# Mutating a nanobody against a Hugenholtzia roseola transposase family protein

The surface this nanobody covers is mostly helical, lined with aromatic and aliphatic side chains and bordered by loops. It belongs to a transposase family protein from Hugenholtzia roseola, and the sequence here may be a single domain. Every structure and binding outcome below comes from computation rather than experiment.

Target: MDFSLFISQMQDPRRRVGQRYPFDAMMWMIFLSIACGYESSRKMASFCKAQEDLFVRHFKLKHGVPSHVTFHSLLFHLNSHLFCDAF

Starting nanobody: QVQLVESGGGLVQAGGSLRLSCAVSGRAFRNNIMGWFRQAPGKEREFVATIVRRNDFTLYADSVKGRFTISRDTAKNMVFLQMNSLKIEDTALYYCAVARYSPGQSGPQLAFEIYWGQGTQVTVSS

Residues are numbered sequentially along each chain, not by an antibody scheme. Each candidate is built from and compared with the reference, the best design so far.

## Y101H

Predicted affinity decreases sharply with Y101H. In the reference, this CDR3 tyrosine rests against target M27 and L82. The smaller, more polar histidine may cover them poorly, but the candidate has no reliable pose to confirm that.

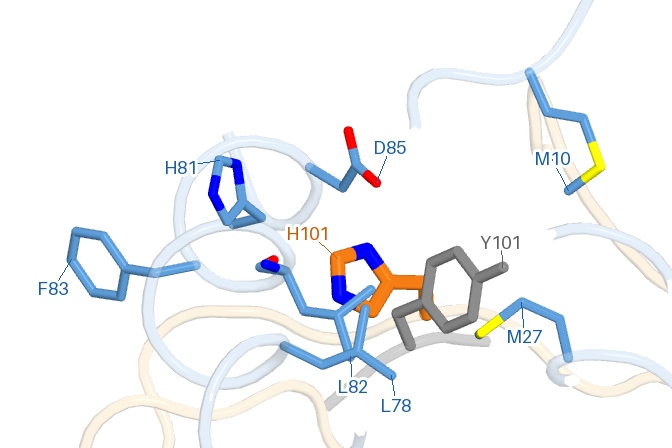
Y101H overlaid on the earlier pose near target M27 and L82, with the old side chain gray, the new one orange and target residues blue. Dashes in these pictures mark polar contacts in a single prediction; only those that persist from model to model count as bonds in the text.

## Y101H/P108R

Pairing Y101H with P108R also brings a large decrease in predicted affinity. CDR3's P108 originally touches target M44 and L75, and the candidate cannot be placed confidently. Since Y101H does similar damage alone, the arginine's effect is unknown.

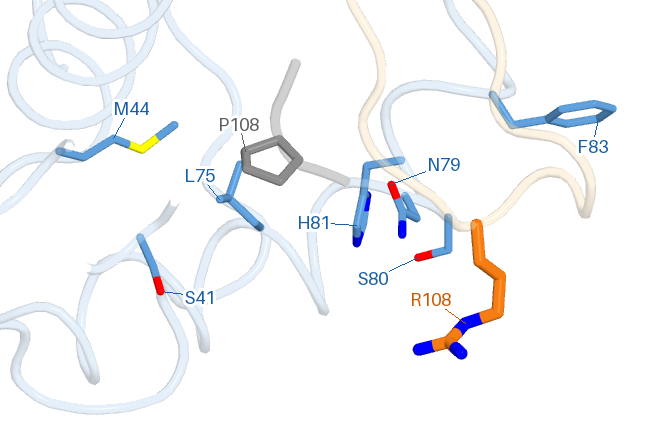
P108R overlaid on the earlier pose, near target M44, L75 and N79.

## T50R/F112R

With T50R/F112R, predicted affinity decreases steeply. CDR2's T50 lies against target W28, and CDR3's F112 against target M27, I30 and F31. No dependable pose emerges with the arginines, plausibly because burying charge on this greasy surface is costly.

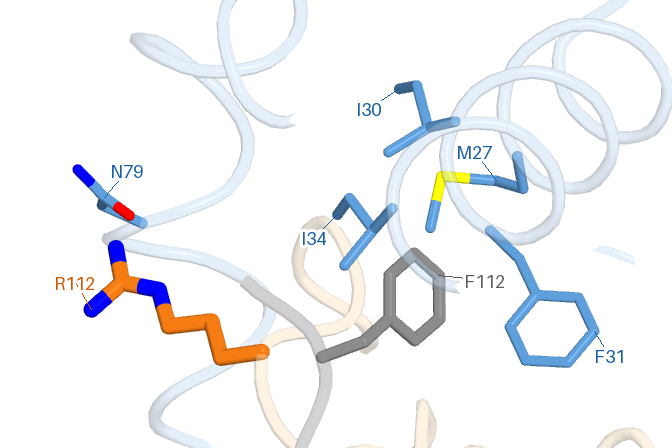
F112R overlaid on the earlier pose, beside target M27, I30 and F31.

## T58G

T58G decreases predicted affinity greatly. This CDR2 threonine hydrogen-bonds to target H58 through its backbone, which glycine could also do, yet the pose becomes uncertain. Glycine's flexibility may loosen the segment.

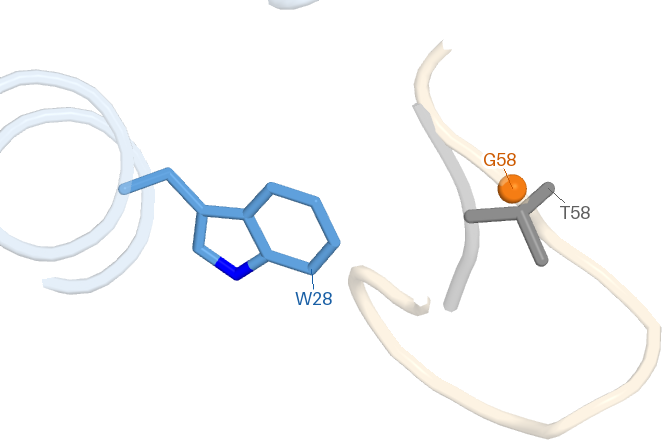
T58G overlaid on the earlier pose, with target W28.

## P103M/I114Y

A large decrease in predicted affinity follows P103M/I114Y. Within CDR3, P103 contacts target L82, while I114 meets target F31, I34 and A35. Lost proline rigidity or tyrosine's bulk could be responsible, but there is no trustworthy pose to inspect.

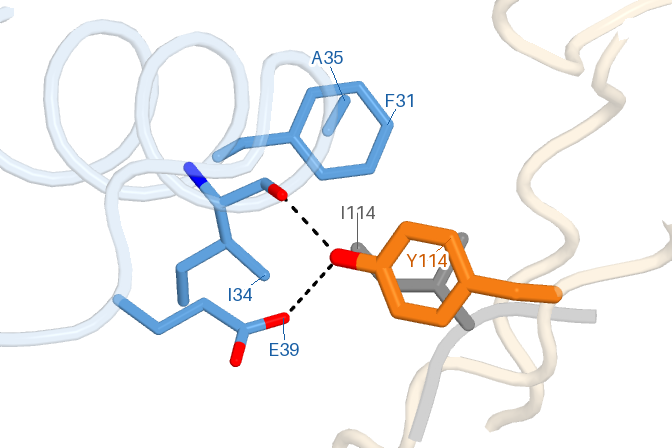
I114Y with target F31, I34, A35 and E39.

## F57D

Predicted affinity increases with F57D, which becomes the reference. The CDR2 phenylalanine touches target W28, H58 and F59, whereas aspartate packs only against W28. The binder shifts: its T50 gains a hydrogen bond to target W28, its L59 reaches target F55, and its P108 leaves target L75. A smaller residue may let CDR2 settle more comfortably.

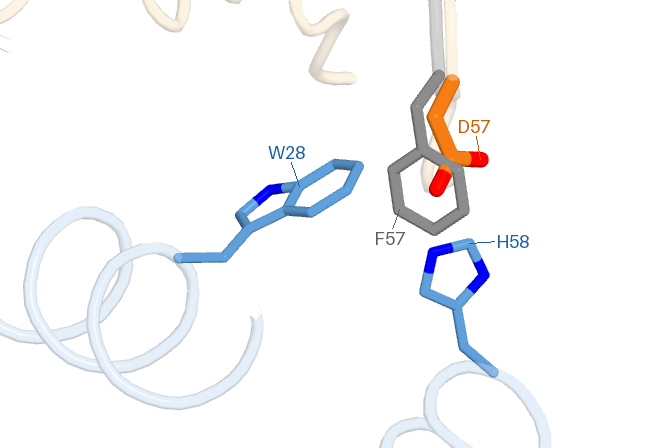
F57D near target W28 and H58, with the old binder overlaid on the new pose.

## G104S/L110I

G104S/L110I increases predicted affinity, and both CDR3 mutations are carried forward. Position 104 has no steady target contact before or after. Where L110 touches target L78, I110 in the shifted pose also reaches target F3 and F23 and forms backbone-to-backbone hydrogen bonds with target H77 and N79. This anchoring suggests that isoleucine drives the gain, although it is not tested alone.

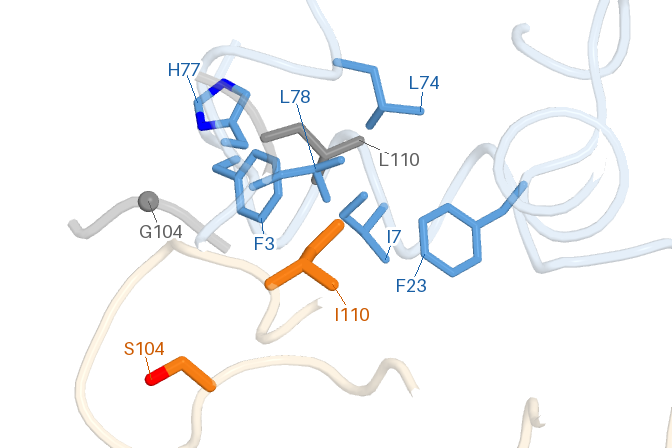
L110I and G104S with target F3, F23, H77 and L78, the old binder overlaid on the new pose.

## N32D/E113Q

N32D/E113Q yields an increase in predicted affinity and becomes the reference. Position 32 in CDR1 makes no steady contact either way, and CDR3's 113 goes from grazing target H81 to grazing S80. As the pose adjusts, binder R100 and A111 meet target F83, while binder D57 loses a hydrogen bond to target H58. The mutated residues' own contacts do not explain the gain.

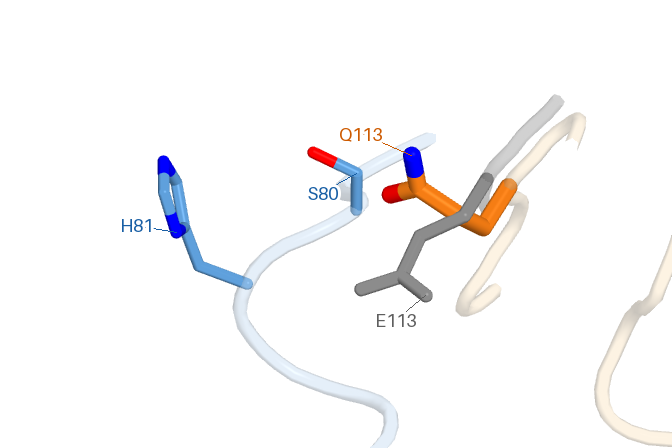
E113Q beside target S80 and H81.

## D57N/I110T

Predicted affinity decreases with D57N/I110T. Asparagine keeps CDR2's contact with target W28. Threonine, however, gives up I110's packing against target P13, F23, L74, H77 and L78, along with its backbone hydrogen bonds. A smaller, polar side chain probably cannot hold CDR3 in this largely hydrophobic pocket.

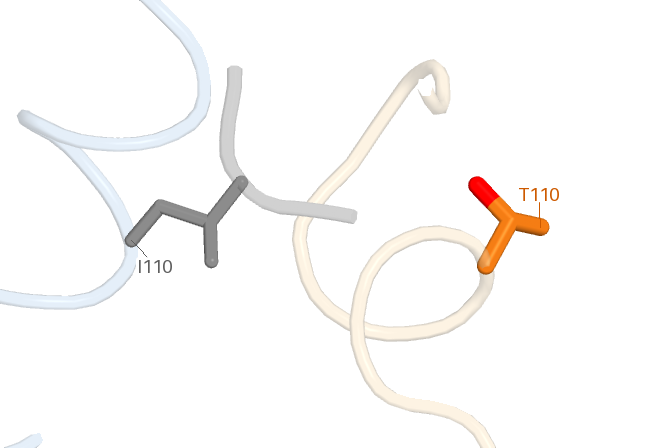
I110T, with the old binder overlaid on the new pose.

## T58V/P108F

T58V/P108F leaves predicted affinity about the same, so the reference stays. Valine, like threonine, only brushes target W28 and H58. Phenylalanine keeps proline's backbone hydrogen bond to target H77, an interaction that needs no particular side chain.

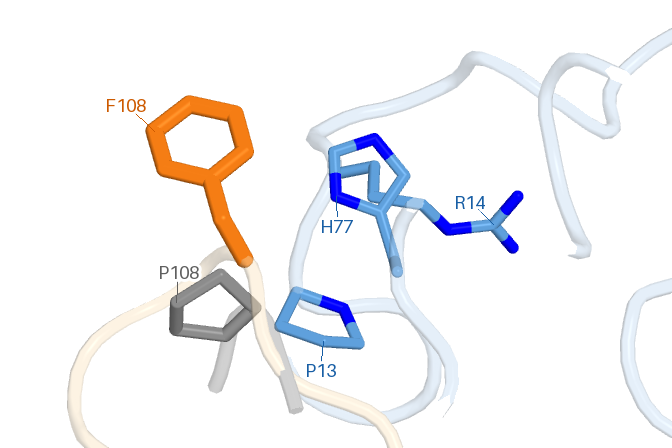
P108F near target P13, R14 and H77.

## T50I/G107K

For T50I/G107K, predicted affinity decreases sharply. Isoleucine touches target W28 and L32 but lacks the hydroxyl that suits threonine to hydrogen-bonding with W28. CDR3's position 107 has no steady contact as glycine or lysine, and the shifted loop loses packing against target H77 and F83. The missing hydrogen bond is a plausible cause, though replacing glycine could also strain the loop.

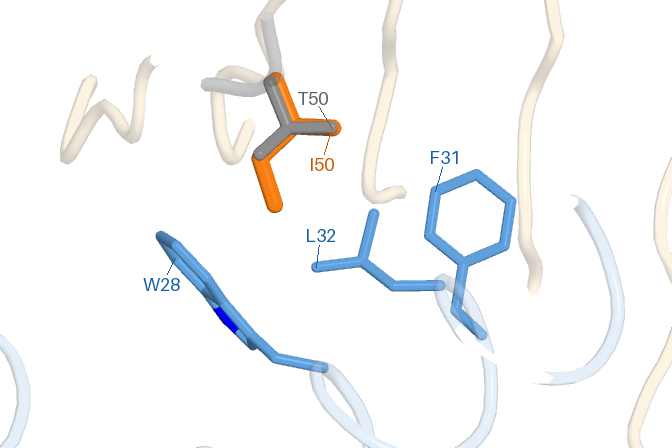
T50I with target W28, F31 and L32.

## Y101G/F112H

Y101G/F112H decreases predicted affinity. In the reference, binder Y101 lies against target F23 and M27 and hydrogen-bonds to D24, while binder F112 covers target M27, F31, I34 and L78. Neither replacement holds a steady contact, suggesting that this hydrophobic patch needs fuller coverage.

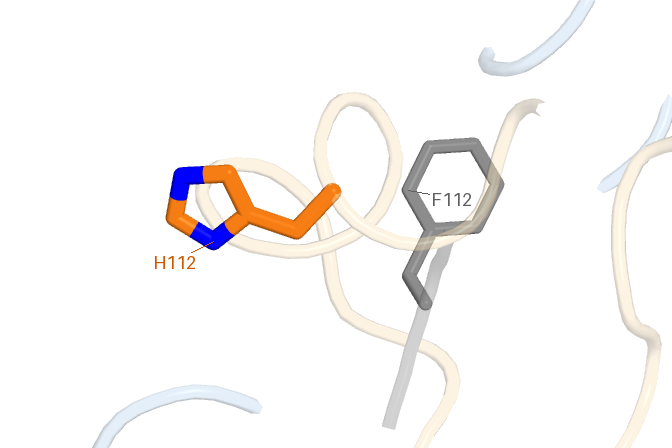
F112H, with the old binder overlaid on the new pose.

## P108G/A111G

Predicted affinity holds roughly steady with P108G/A111G, which is not kept. Binder P108's backbone bond to target H77 and A111's packing against target L82 and F83 give way to glancing contacts. These interactions seem dispensable, or perhaps binder I110's added contact with target F3 compensates.

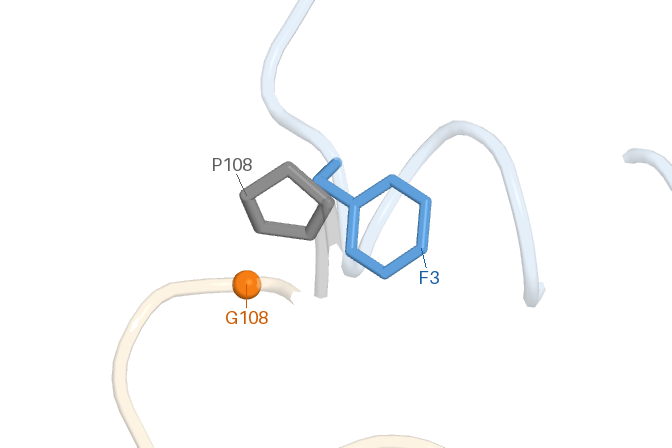
P108G near target F3, with the old binder overlaid on the new pose.

## L59I/I114W

L59I/I114W produces a large decrease in predicted affinity. CDR2's L59 nestles among target W28, L54, F55 and H58, and CDR3's I114 against target F31 and I34. The candidate finds no convincing pose. Altered branching at 59 or a bulky ring at 114 could each spoil a close fit.

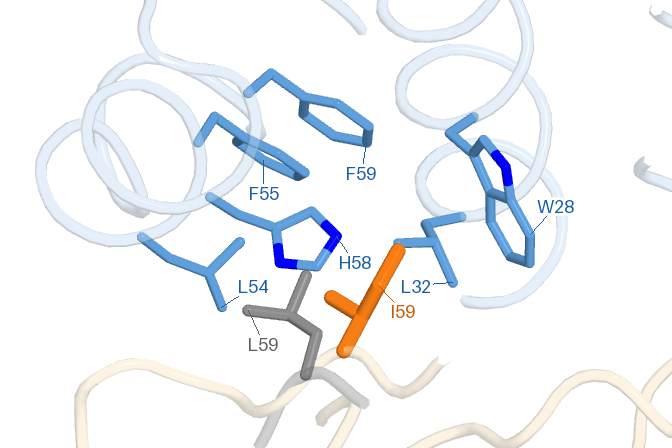
L59I among target W28, L54, F55 and H58.

## I33M/T58E

With I33M/T58E, predicted affinity is essentially unchanged, and the reference stands. In CDR1, methionine keeps isoleucine's contacts with target W28 and F31 and adds M27. Glutamate at 58 still only skims target W28 and H58. Extra contact does not necessarily improve a design.

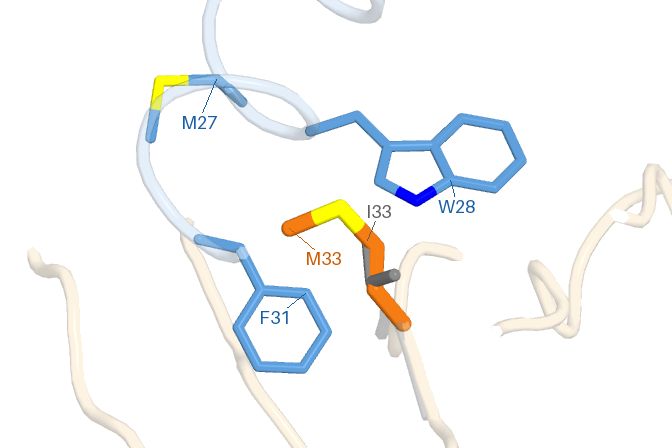
I33M with target M27, W28 and F31.

## N31S/Q105S

N31S/Q105S makes little difference to predicted affinity and is not adopted. CDR1's position 31 still lacks a steady contact, and CDR3's 105 loses a faint touch on target S8. Binder R100 and A111 also leave target F83, suggesting that those contacts are not essential.

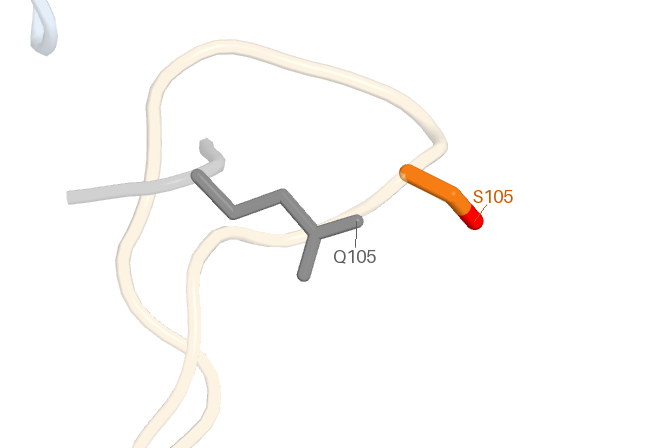
Q105S, with the old binder overlaid on the new pose.

## N32D/F57D/G104S/L110I/E113Q

The best design combines F57D, G104S/L110I and N32D/E113Q. Its predicted affinity increases greatly over the start, and its interface is modelled with confidence.

Final nanobody: QVQLVESGGGLVQAGGSLRLSCAVSGRAFRNDIMGWFRQAPGKEREFVATIVRRNDDTLYADSVKGRFTISRDTAKNMVFLQMNSLKIEDTALYYCAVARYSPSQSGPQIAFQIYWGQGTQVTVSS

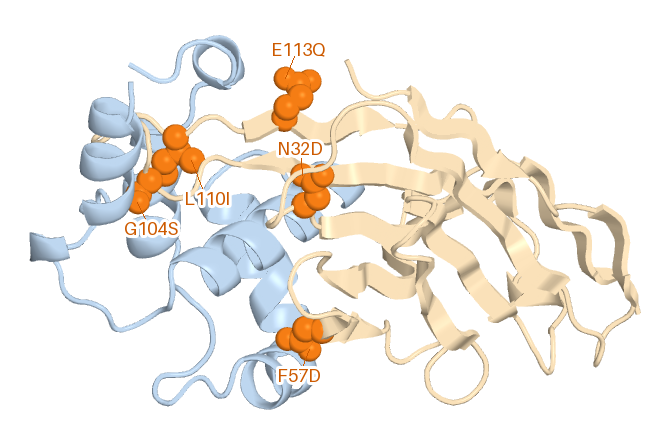
The final complex, with the target pale blue, the binder pale orange and side chains that differ from the start as orange spheres.

## What this target wants

The predictions favor hydrophobic coverage of the target helix bearing M27, W28, F31, I34 and A35. The binder supplies it through I33, Y101, F112 and I114, helped by the untested framework residues F37, F47 and W116. Keep the aromatics at 101 and 112, leucine at 59 and isoleucine at 114, remembering that of these only 101 is mutated alone.

Around target W28, the models prefer a small hydrogen-bonding threonine at binder position 50 and aspartate over phenylalanine at 57. Near target F23 and L78, they favor isoleucine at binder position 110, with its backbone paired to target H77 and N79.

Binder position 108 tolerates phenylalanine or glycine, and 58 accepts valine or glutamate in the later reference. The predictions argue against glycine at 58 and histidine at 101. Paired mutations also caution against arginine at 50 or 112, isoleucine at 50, threonine at 110 and large aromatics at 114.